The target is a putative thioredoxin from Nitrososphaeria.

Target sequence: MVDPVKGTVTKRTFTGKPLFIFFTTTWCTPCQIGAQNLAKYDDETGGSAFDVLIVFVDPREGDQQYVDWKGKYGRDDWYVAEGVGMATAYKVRYLDTKYVLDKDGKITWVDLNPLEYSKVKQVLARLV

Starting nanobody binder (both chains are numbered sequentially): QVQLVEYGGGSVQAGGYLRLSCVASGSTLDDYAVGWYRQAPGKERELVASILPGGITDYADSVKGRFTISRDNAKNTVYLQMNSLKPEDTAVYYCAARELFETNTPYWGQGTQVTVSS

Structure prediction before any mutation:
């Protein structure tokens, strides 16, 4: 996968920190709200306790839309990438699908529900 | 690397049931997306069911309500329970496993034959 600004993104990019992966489109309203909740927690923890990867799954969207999206709903230090191929290959069929990986890259949490701030804190605080 | 072996295929009459197993070795399946595929003679291989880490499942329309995919991480095994079998379910069934991020080269099992007679 490729971030338009940060370059090539692989699982190795995130080794050593917890990782929050979020499958979305630029037009998914519950996903936008969930991203804002995640950004709030990321701000409160100093912006370096975990990484975030936003995977966009609408093939009609482009790099500029991803960059604009994270400017509105996320943070500049988040990774954004086109991920139709990843979602198809990994069989992710639902928007608002979220994975949390620990610092060793092990999946510790999966959820499809709208992301509330209290849930963000519950899941990520255990991994610090 | 992970190696996959399918078990549980065989012949059964229409309306019967079978349970397929996809047993993994070399690596654990905990973080893999696992799919069951089938290929009938002269047809393309098609996805039948999938299970993600965390237990999220999905099914092809042709098998919904009849087939159930499940995962037992302690046994490093993924199952396909096939109920109410029909002659059109006759195929070689394969399991495939993909890692998160880079999944362009899935790990495939060798397949197991399922034959459903009327």
């Amino acid at each position: 996968m490729v971030d338009p600004v940060k370059g090539t993104v692989t699982k190795r990019t995130f080794t050593g920190k917890p990782l929050f992966i979020f499958f979305t489109t630029t037009w998914c309203t519950p996903c936008q709200i969930g991203a804002q909740n995640l950004a709030k927690y990321d701000d409160e923890t100093g912006g370096s306790a975990f990484d975030v990867l936003i995977v966009f799954v609408d093939p009609r969207e482009g790099d500029q839309q991803y960059v604009d999206w994270k400017g509105k709903y996320g943070r500049d230090d988040w990774y954004v990438a086109e991920g139709v191929g990843m979602a198809t290959a990994y069989k992710v069929r639902y928007l608002d699908t979220k994975y949390v990986l620990d610092k060793d890259g092990k999946i510790t949490w999966v959820d499809l529900n709208p992301l509330e701030y209290s849930k963000v804190k519950q899941v990520l605080a255990r991994l610090v | 690397q992970v190696q996959l072996v399918e078990y549980g295929g065989g012949s059964v009459q229409a309306g019967g049931y079978l349970r397929l197993s996809c047993v993994a070795s070399g690596s654990t399946l905990d973080d893999y997306a696992v799919g069951w595929y089938r290929q009938a003679p002269g047809k393309e291989r098609e996805l039948v069911a999938s299970i993600l880490p965390g237990g999220i499942t999905d099914y092809a329309d042709s098998v919904k309500g009849r087939f159930t995919i499940s995962r037992d991480n302690a046994k490093n095994t993924v199952y396909l329970q096939m109920n109410s079998l029909k002659p059109e379910d006759t195929a070689v069934y394969y399991c495939a496993a993909r890692e998160l991020f880079e999944t362009n080269t899935p790990y495939w099992g060798q397949g197991t034959q399922v034959t459903v007679s009327s």

The structures and effects described here are computed predictions; no binding was measured.

What happens when the starting binder receives Ala33Pro in CDR1 and Thr103Pro in CDR3?

Result: The variant ranks worse. Proline restricts the backbone and can stiffen a loop, but neither this variant nor the starting design has a reliable placement on the target, so contacts cannot explain the difference.

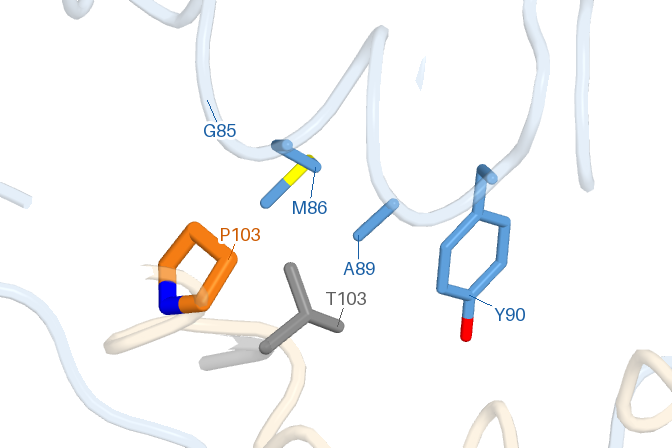
Thr103Pro near target Gly85, Met86, Ala89 and Tyr90, with the old side chain gray, the new one orange and target residues blue. Dashes in these pictures mark polar contacts in a single prediction; the description keeps to bonds found in a majority of the models.

How does the starting design respond to Leu52Arg/Phe101Asp, in CDR2 and CDR3 respectively?

Result: The pair is computed to be unfavorable. Both replacements trade a hydrophobic side chain for a charged one, which is costly to bury without a partner. With no dependable pose before or after, that remains only a possible cause.

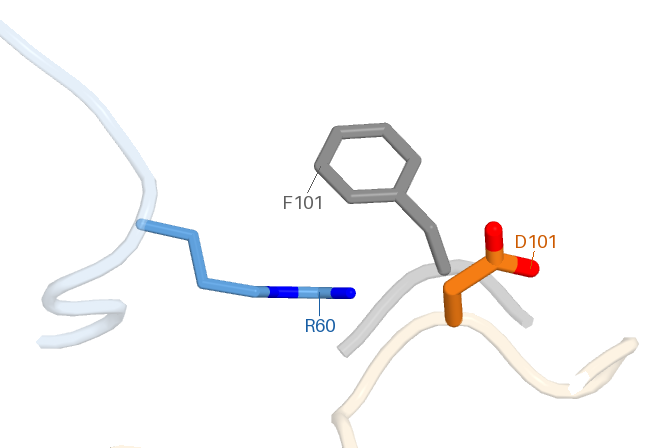
Phe101Asp near target Arg60, with the old binder superimposed on the new pose.

What is the effect of Thr28Arg/Gly54Lys, which adds positive charge to CDR1 and CDR2?

Result: This variant underperforms the starting design in silico. The binding position stays uncertain, so neither long, basic side chain can be assigned a target partner.

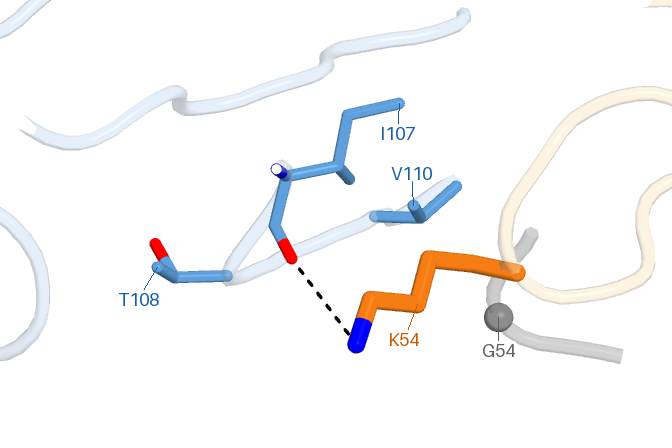
Gly54Lys beside target Ile107, Thr108 and Val110.

How does Asp31Glu/Phe101Trp, which enlarges a CDR1 acid and a CDR3 aromatic ring, compare with the start?

Result: It ranks worse. Although each position keeps its chemical character, the variant finds no convincing fit on the target, leaving no contacts to interpret.

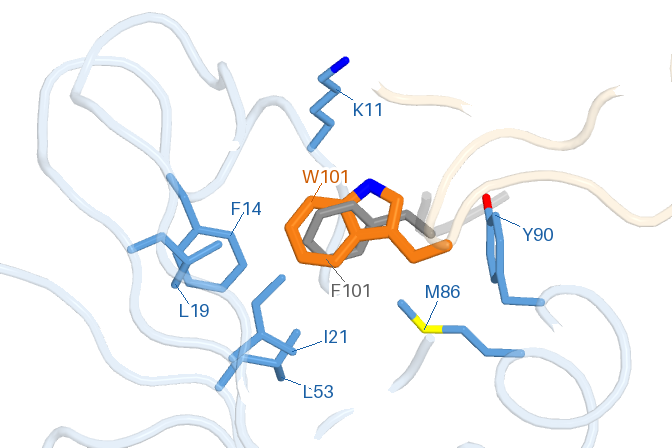
Phe101Trp with target Lys11, Phe14, Leu19, Ile21, Leu53, Met86 and Tyr90.

What follows from making Arg98Thr/Thr103Pro, both in CDR3, on the starting design?

Result: The modelled interaction gets much stronger, and this becomes the best design so far. A credible pose emerges, in which binder Thr98 rests against the target's helical residues Met86 and Tyr90. Binder Pro103 contacts target Met1, Gly83 and Met86, and its backbone hydrogen-bonds to that of Met86.

A compact threonine may fit this largely nonpolar surface better than a long, charged arginine, while proline may hold the loop in a suitable shape. Thr103Pro did not help when paired with Ala33Pro, but neither of the present replacements is tested alone, so they share the credit.

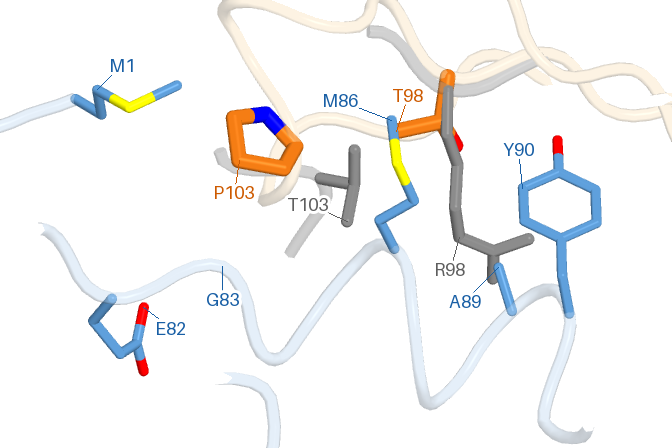
Arg98Thr/Thr103Pro with target Met1, Glu82, Gly83, Met86, Ala89 and Tyr90, the old binder overlaid on the new pose.

With Thr98 and Pro103 carried forward, what does Thr98Ser/Phe101Ile do in CDR3?

Result: It is predicted to diminish binding. Binder Phe101 had occupied a mostly hydrophobic pocket formed by target Met1, Thr10, Lys11, Phe14, Leu19, Ile21, Leu53 and Leu101. Isoleucine reaches only Thr10, Lys11 and Ile21. Binder Ser98 gains hydrogen bonds to target Tyr90 but, lacking threonine's methyl group, no longer touches Met86.

Elsewhere, binder Asp31 loses its salt bridge to target Lys11, while binder Ser50 gains a hydrogen bond to the Tyr90 backbone. The new bonds apparently do not make up for what is lost.

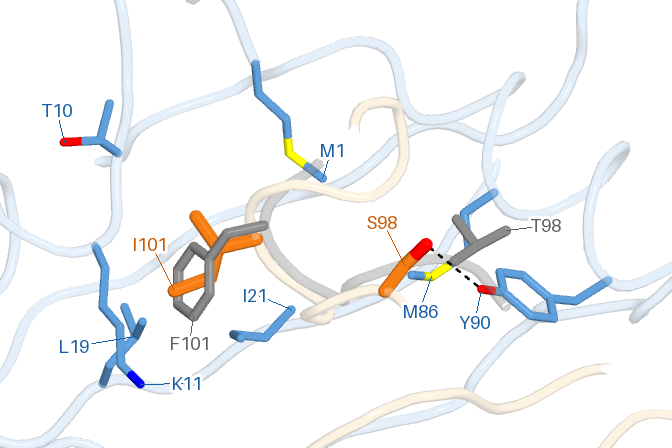
Thr98Ser/Phe101Ile among target Met1, Thr10, Lys11, Leu19, Ile21, Met86 and Tyr90.

How does the best design so far fare with the CDR3 replacements Leu100Asp/Pro103Leu?

Result: It ranks far worse and no longer docks reliably. Binder Leu100 had lain against Ile21, Phe23 and Tyr99 on the target's strands, a water-repelling surface poorly suited to aspartate. Leucine at 103 also removes the backbone restraint of proline next to target Met86. Either change could be responsible.

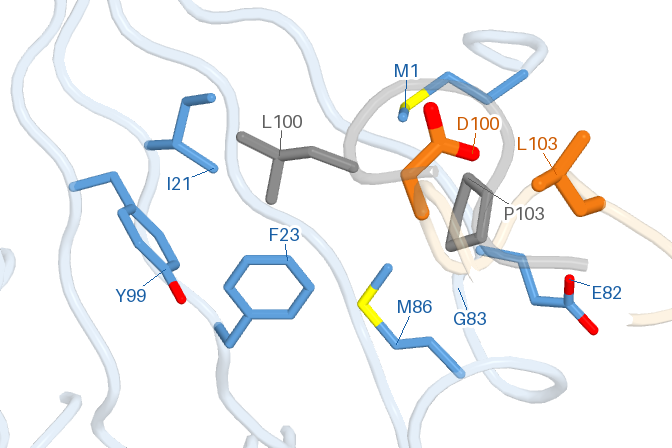
Leu100Asp/Pro103Leu with target Met1, Ile21, Phe23, Glu82, Gly83, Met86 and Tyr99, the variant overlaid on the earlier design's pose.

What comes of Pro53Trp/Thr98Met, which puts larger side chains into CDR2 and CDR3?

Result: The modelled interaction gets weaker. Binder Trp53 keeps the contact and backbone hydrogen bond that proline made with target Tyr99, and extends to Phe23 and Met86. Binder Met98 adds target Gly85 to its contacts with Met86 and Tyr90. However, binder Leu100 loses target Tyr99, and binder Phe101 loses target Ile21, though it gains a backbone hydrogen bond with Met1. The added bulk may displace neighbours that already fit well.

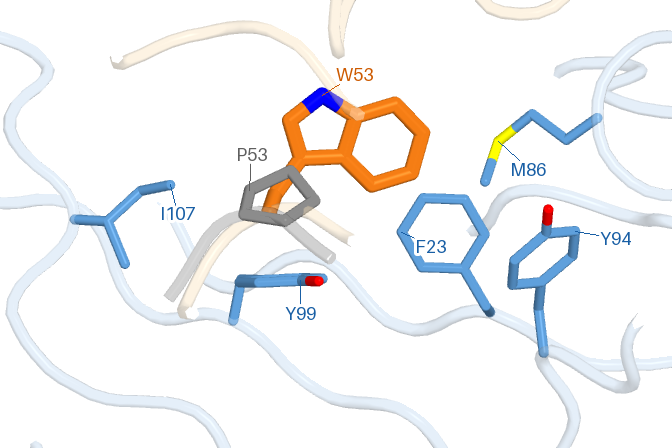
Pro53Trp beside target Phe23, Met86, Tyr94, Tyr99 and Ile107.

What does Phe101Ile/Pro103Val, a pair of branched residues in CDR3, do to the best design so far?

Result: The combination is computed to be highly unfavorable, and the pose becomes uncertain. Phe101Ile still allowed a defined pose when paired with Thr98Ser and with Pro103 in place. This suggests that losing the proline near target Gly83 and Met86 adds to the cost of an underfilled pocket, although the two variants also differ at position 98.

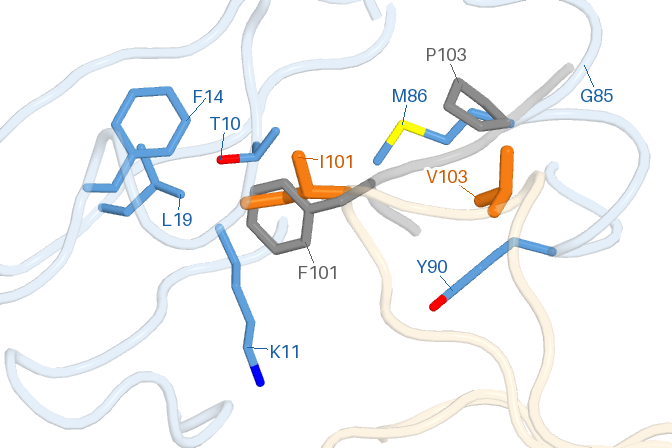
Phe101Ile/Pro103Val with target Thr10, Lys11, Phe14, Leu19, Gly85, Met86 and Tyr90.

What if leucine and phenylalanine trade places between CDR2 and CDR3, as Leu52Phe/Phe101Leu?

Result: The variant underperforms by a wide margin in silico and has no trustworthy pose. Binder Leu52 had leaned on Tyr94 in a target loop, where a rigid ring may be hard to accommodate. Leucine at 101 is hydrophobic, but probably cannot match phenylalanine's broad, flat surface against target Phe14, Leu19 and Ile21.

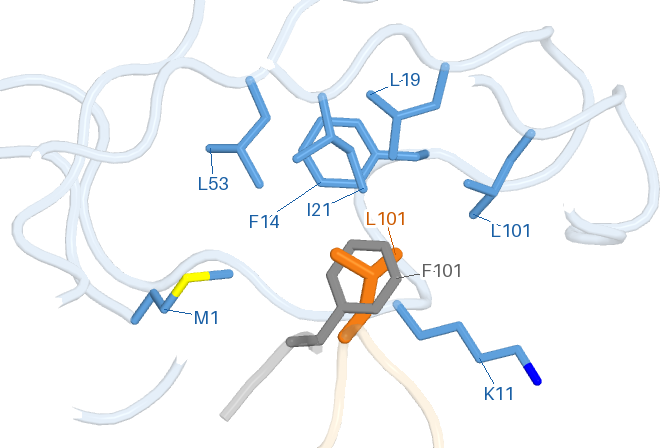
Phe101Leu among target Met1, Lys11, Phe14, Leu19, Ile21, Leu53 and Leu101.

How is the best design so far affected by Asp31Gly in CDR1 together with Asn104Phe in CDR3?

Result: The pair is predicted to diminish binding sharply, leaving the binder without a settled position. Binder Asp31 had formed a salt bridge with target Lys11. Binder Asn104 had hydrogen-bonded to the backbone of target Glu82, Val84 and Gly85, and to the Glu82 side chain. Glycine has no charge and phenylalanine's ring cannot reproduce those bonds, so the likely cause is the loss of one or both polar anchors.

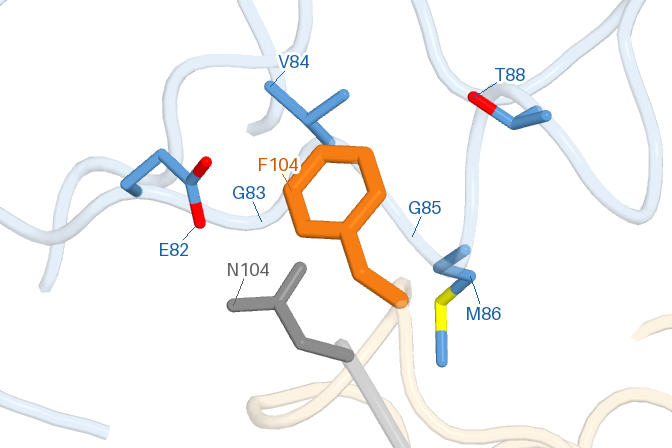
Asn104Phe with target Glu82, Gly83, Val84, Gly85, Met86 and Thr88, the variant superimposed on the earlier design's pose.

What is the outcome of Leu52Ile/Phe101Val, which places beta-branched side chains in CDR2 and CDR3?

Result: It ranks much worse, with no dependable placement. Valine is probably too short for the pocket in which binder Phe101 reached target Leu19 and Ile21. Isoleucine matches leucine in size, but its different branching may disturb the contact with target Tyr94. The two effects cannot be separated.

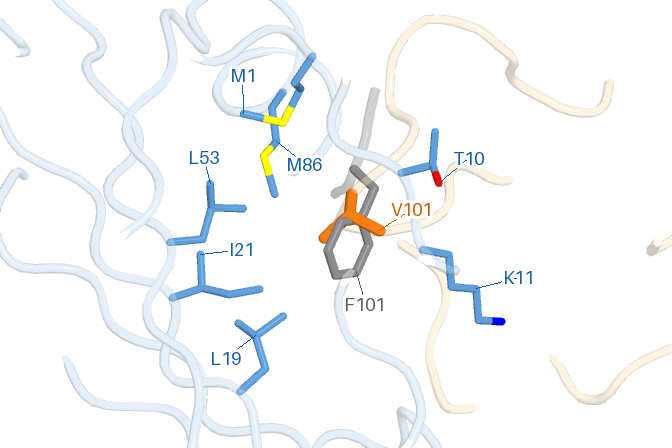
Phe101Val with target Met1, Thr10, Lys11, Leu19, Ile21, Leu53 and Met86.

What happens when CDR3 of the best design so far receives Glu99Asp/Pro106Leu?

Result: The replacements are predicted to boost binding, and this variant is now the best design so far. Binder Pro106 had no consistent target partner, whereas leucine reaches Ala89 on the target helix. Position 99 only grazes target Met86, whether it is glutamate or aspartate. Binder Thr98 gains a hydrogen bond to target Tyr90, while Phe101 gives up target Met1, Thr10 and Leu53 but keeps the rest of its pocket.

A snugger fit along the helix is a plausible explanation. Leu106 supplies the visible new contact, but Asp99 could also help by altering the loop's shape.

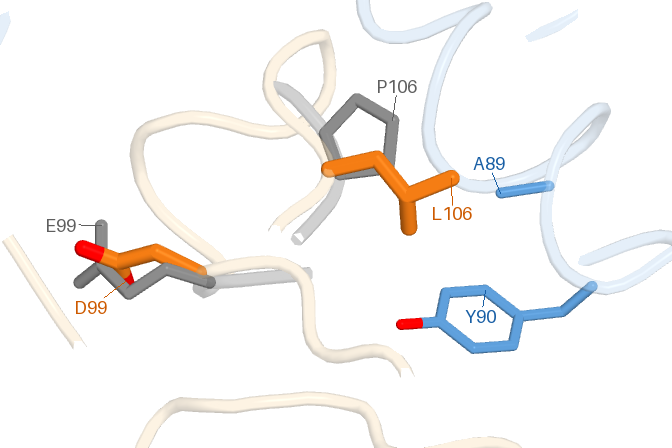
Glu99Asp/Pro106Leu near target Ala89 and Tyr90.

With Asp99 and Leu106 also carried forward, what does Thr98Val/Leu100Tyr do in CDR3?

Result: The modelled interaction gets far weaker, and the pose is no longer reliable. Valine resembles threonine in shape but lacks the hydroxyl that bonded to target Tyr90. Tyrosine brings extra bulk and a polar tip to the place where binder Leu100 met target Ile21, Phe23 and Tyr99. A missing bond, crowding or both could account for the decline.

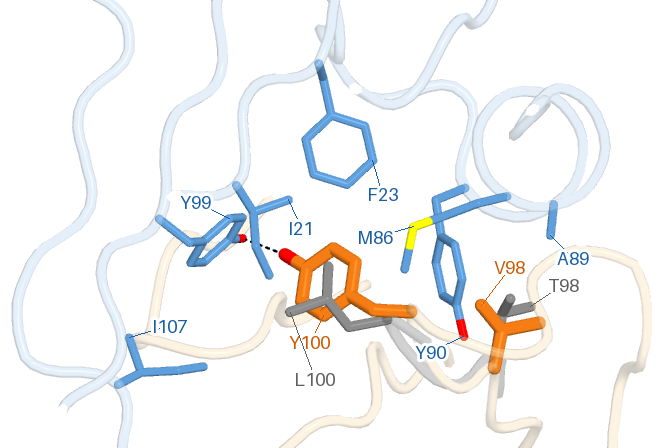
Thr98Val/Leu100Tyr with target Ile21, Phe23, Met86, Ala89, Tyr90, Tyr99 and Ile107.

How does Ala33Ile/Leu52Tyr, in CDR1 and CDR2, compare with the best design so far?

Result: It ranks far worse. Binder Ile33 keeps alanine's contact and backbone hydrogen bond with target Tyr90 and adds Met86. Binder Tyr52 leaves target Tyr94 for Arg93 and hydrogen-bonds to the Tyr90 backbone. Meanwhile, binder Ser50 loses target Tyr90 and binder Leu100 loses target Ile21, as new contacts form with target Ile107 and Met1. The larger residues may shift the binder, but these changes do not fully explain so large a drop.

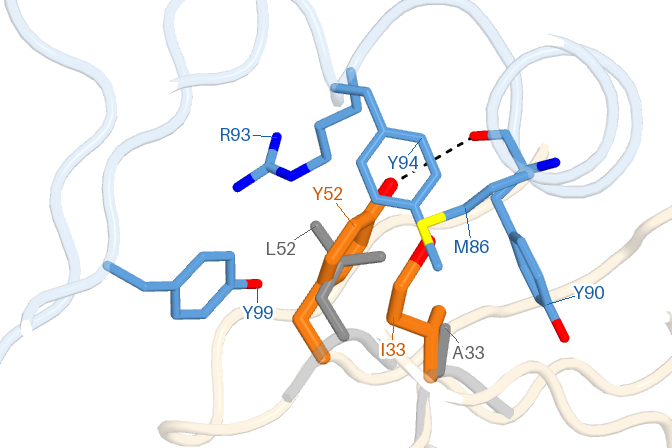
Ala33Ile/Leu52Tyr beside target Met86, Tyr90, Arg93, Tyr94 and Tyr99.

The best design overall carries Arg98Thr/Glu99Asp/Thr103Pro/Pro106Leu, all in CDR3. It ranks far better than the start, and its interface is predicted with moderate confidence.

Final sequence: QVQLVEYGGGSVQAGGYLRLSCVASGSTLDDYAVGWYRQAPGKERELVASILPGGITDYADSVKGRFTISRDNAKNTVYLQMNSLKPEDTAVYYCAATDLFEPNTLYWGQGTQVTVSS

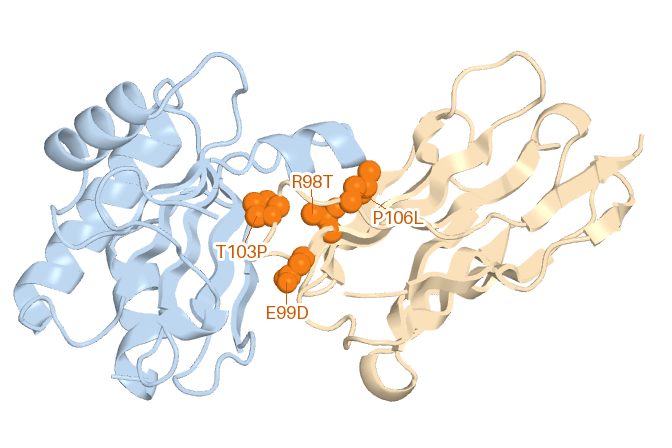
The whole final complex, with the target pale blue, the binder pale orange and side chains that differ from the start shown as orange spheres.

The predictions favor a CDR3 that covers both the target's hydrophobic strands and its Met86 to Tyr90 helical stretch. On the strands, they favor leucine at binder position 100 against target Ile21, Phe23 and Tyr99, and phenylalanine at 101 in the pocket of Lys11, Phe14, Leu19, Ile21 and Leu101. Along the helix, they favor a small hydroxyl-bearing threonine at 98 for target Met86 and Tyr90, proline at 103 bonding to the Met86 backbone, and leucine at 106 for Ala89, introduced together with Asp99.

Polar anchors come from binder Asn104, which bonds to target Glu82, Val84 and Gly85, and the acidic Asp31, which pairs with target Lys11. Binder Ala33, Leu47 and Ser50 surround target Tyr90, while Leu52 meets Tyr94 and Pro53 meets Tyr99.

The computed results argue against smaller aliphatic residues at 101, charge or extra bulk at 100, replacing Pro103, removing the polar anchors, and larger side chains at 33, 52, 53 or 98. Because every variant changes two positions, these preferences are inferred from pairs. Across them, added contacts tend not to be favored when they come at the expense of the fit around Leu100 and target Ile21.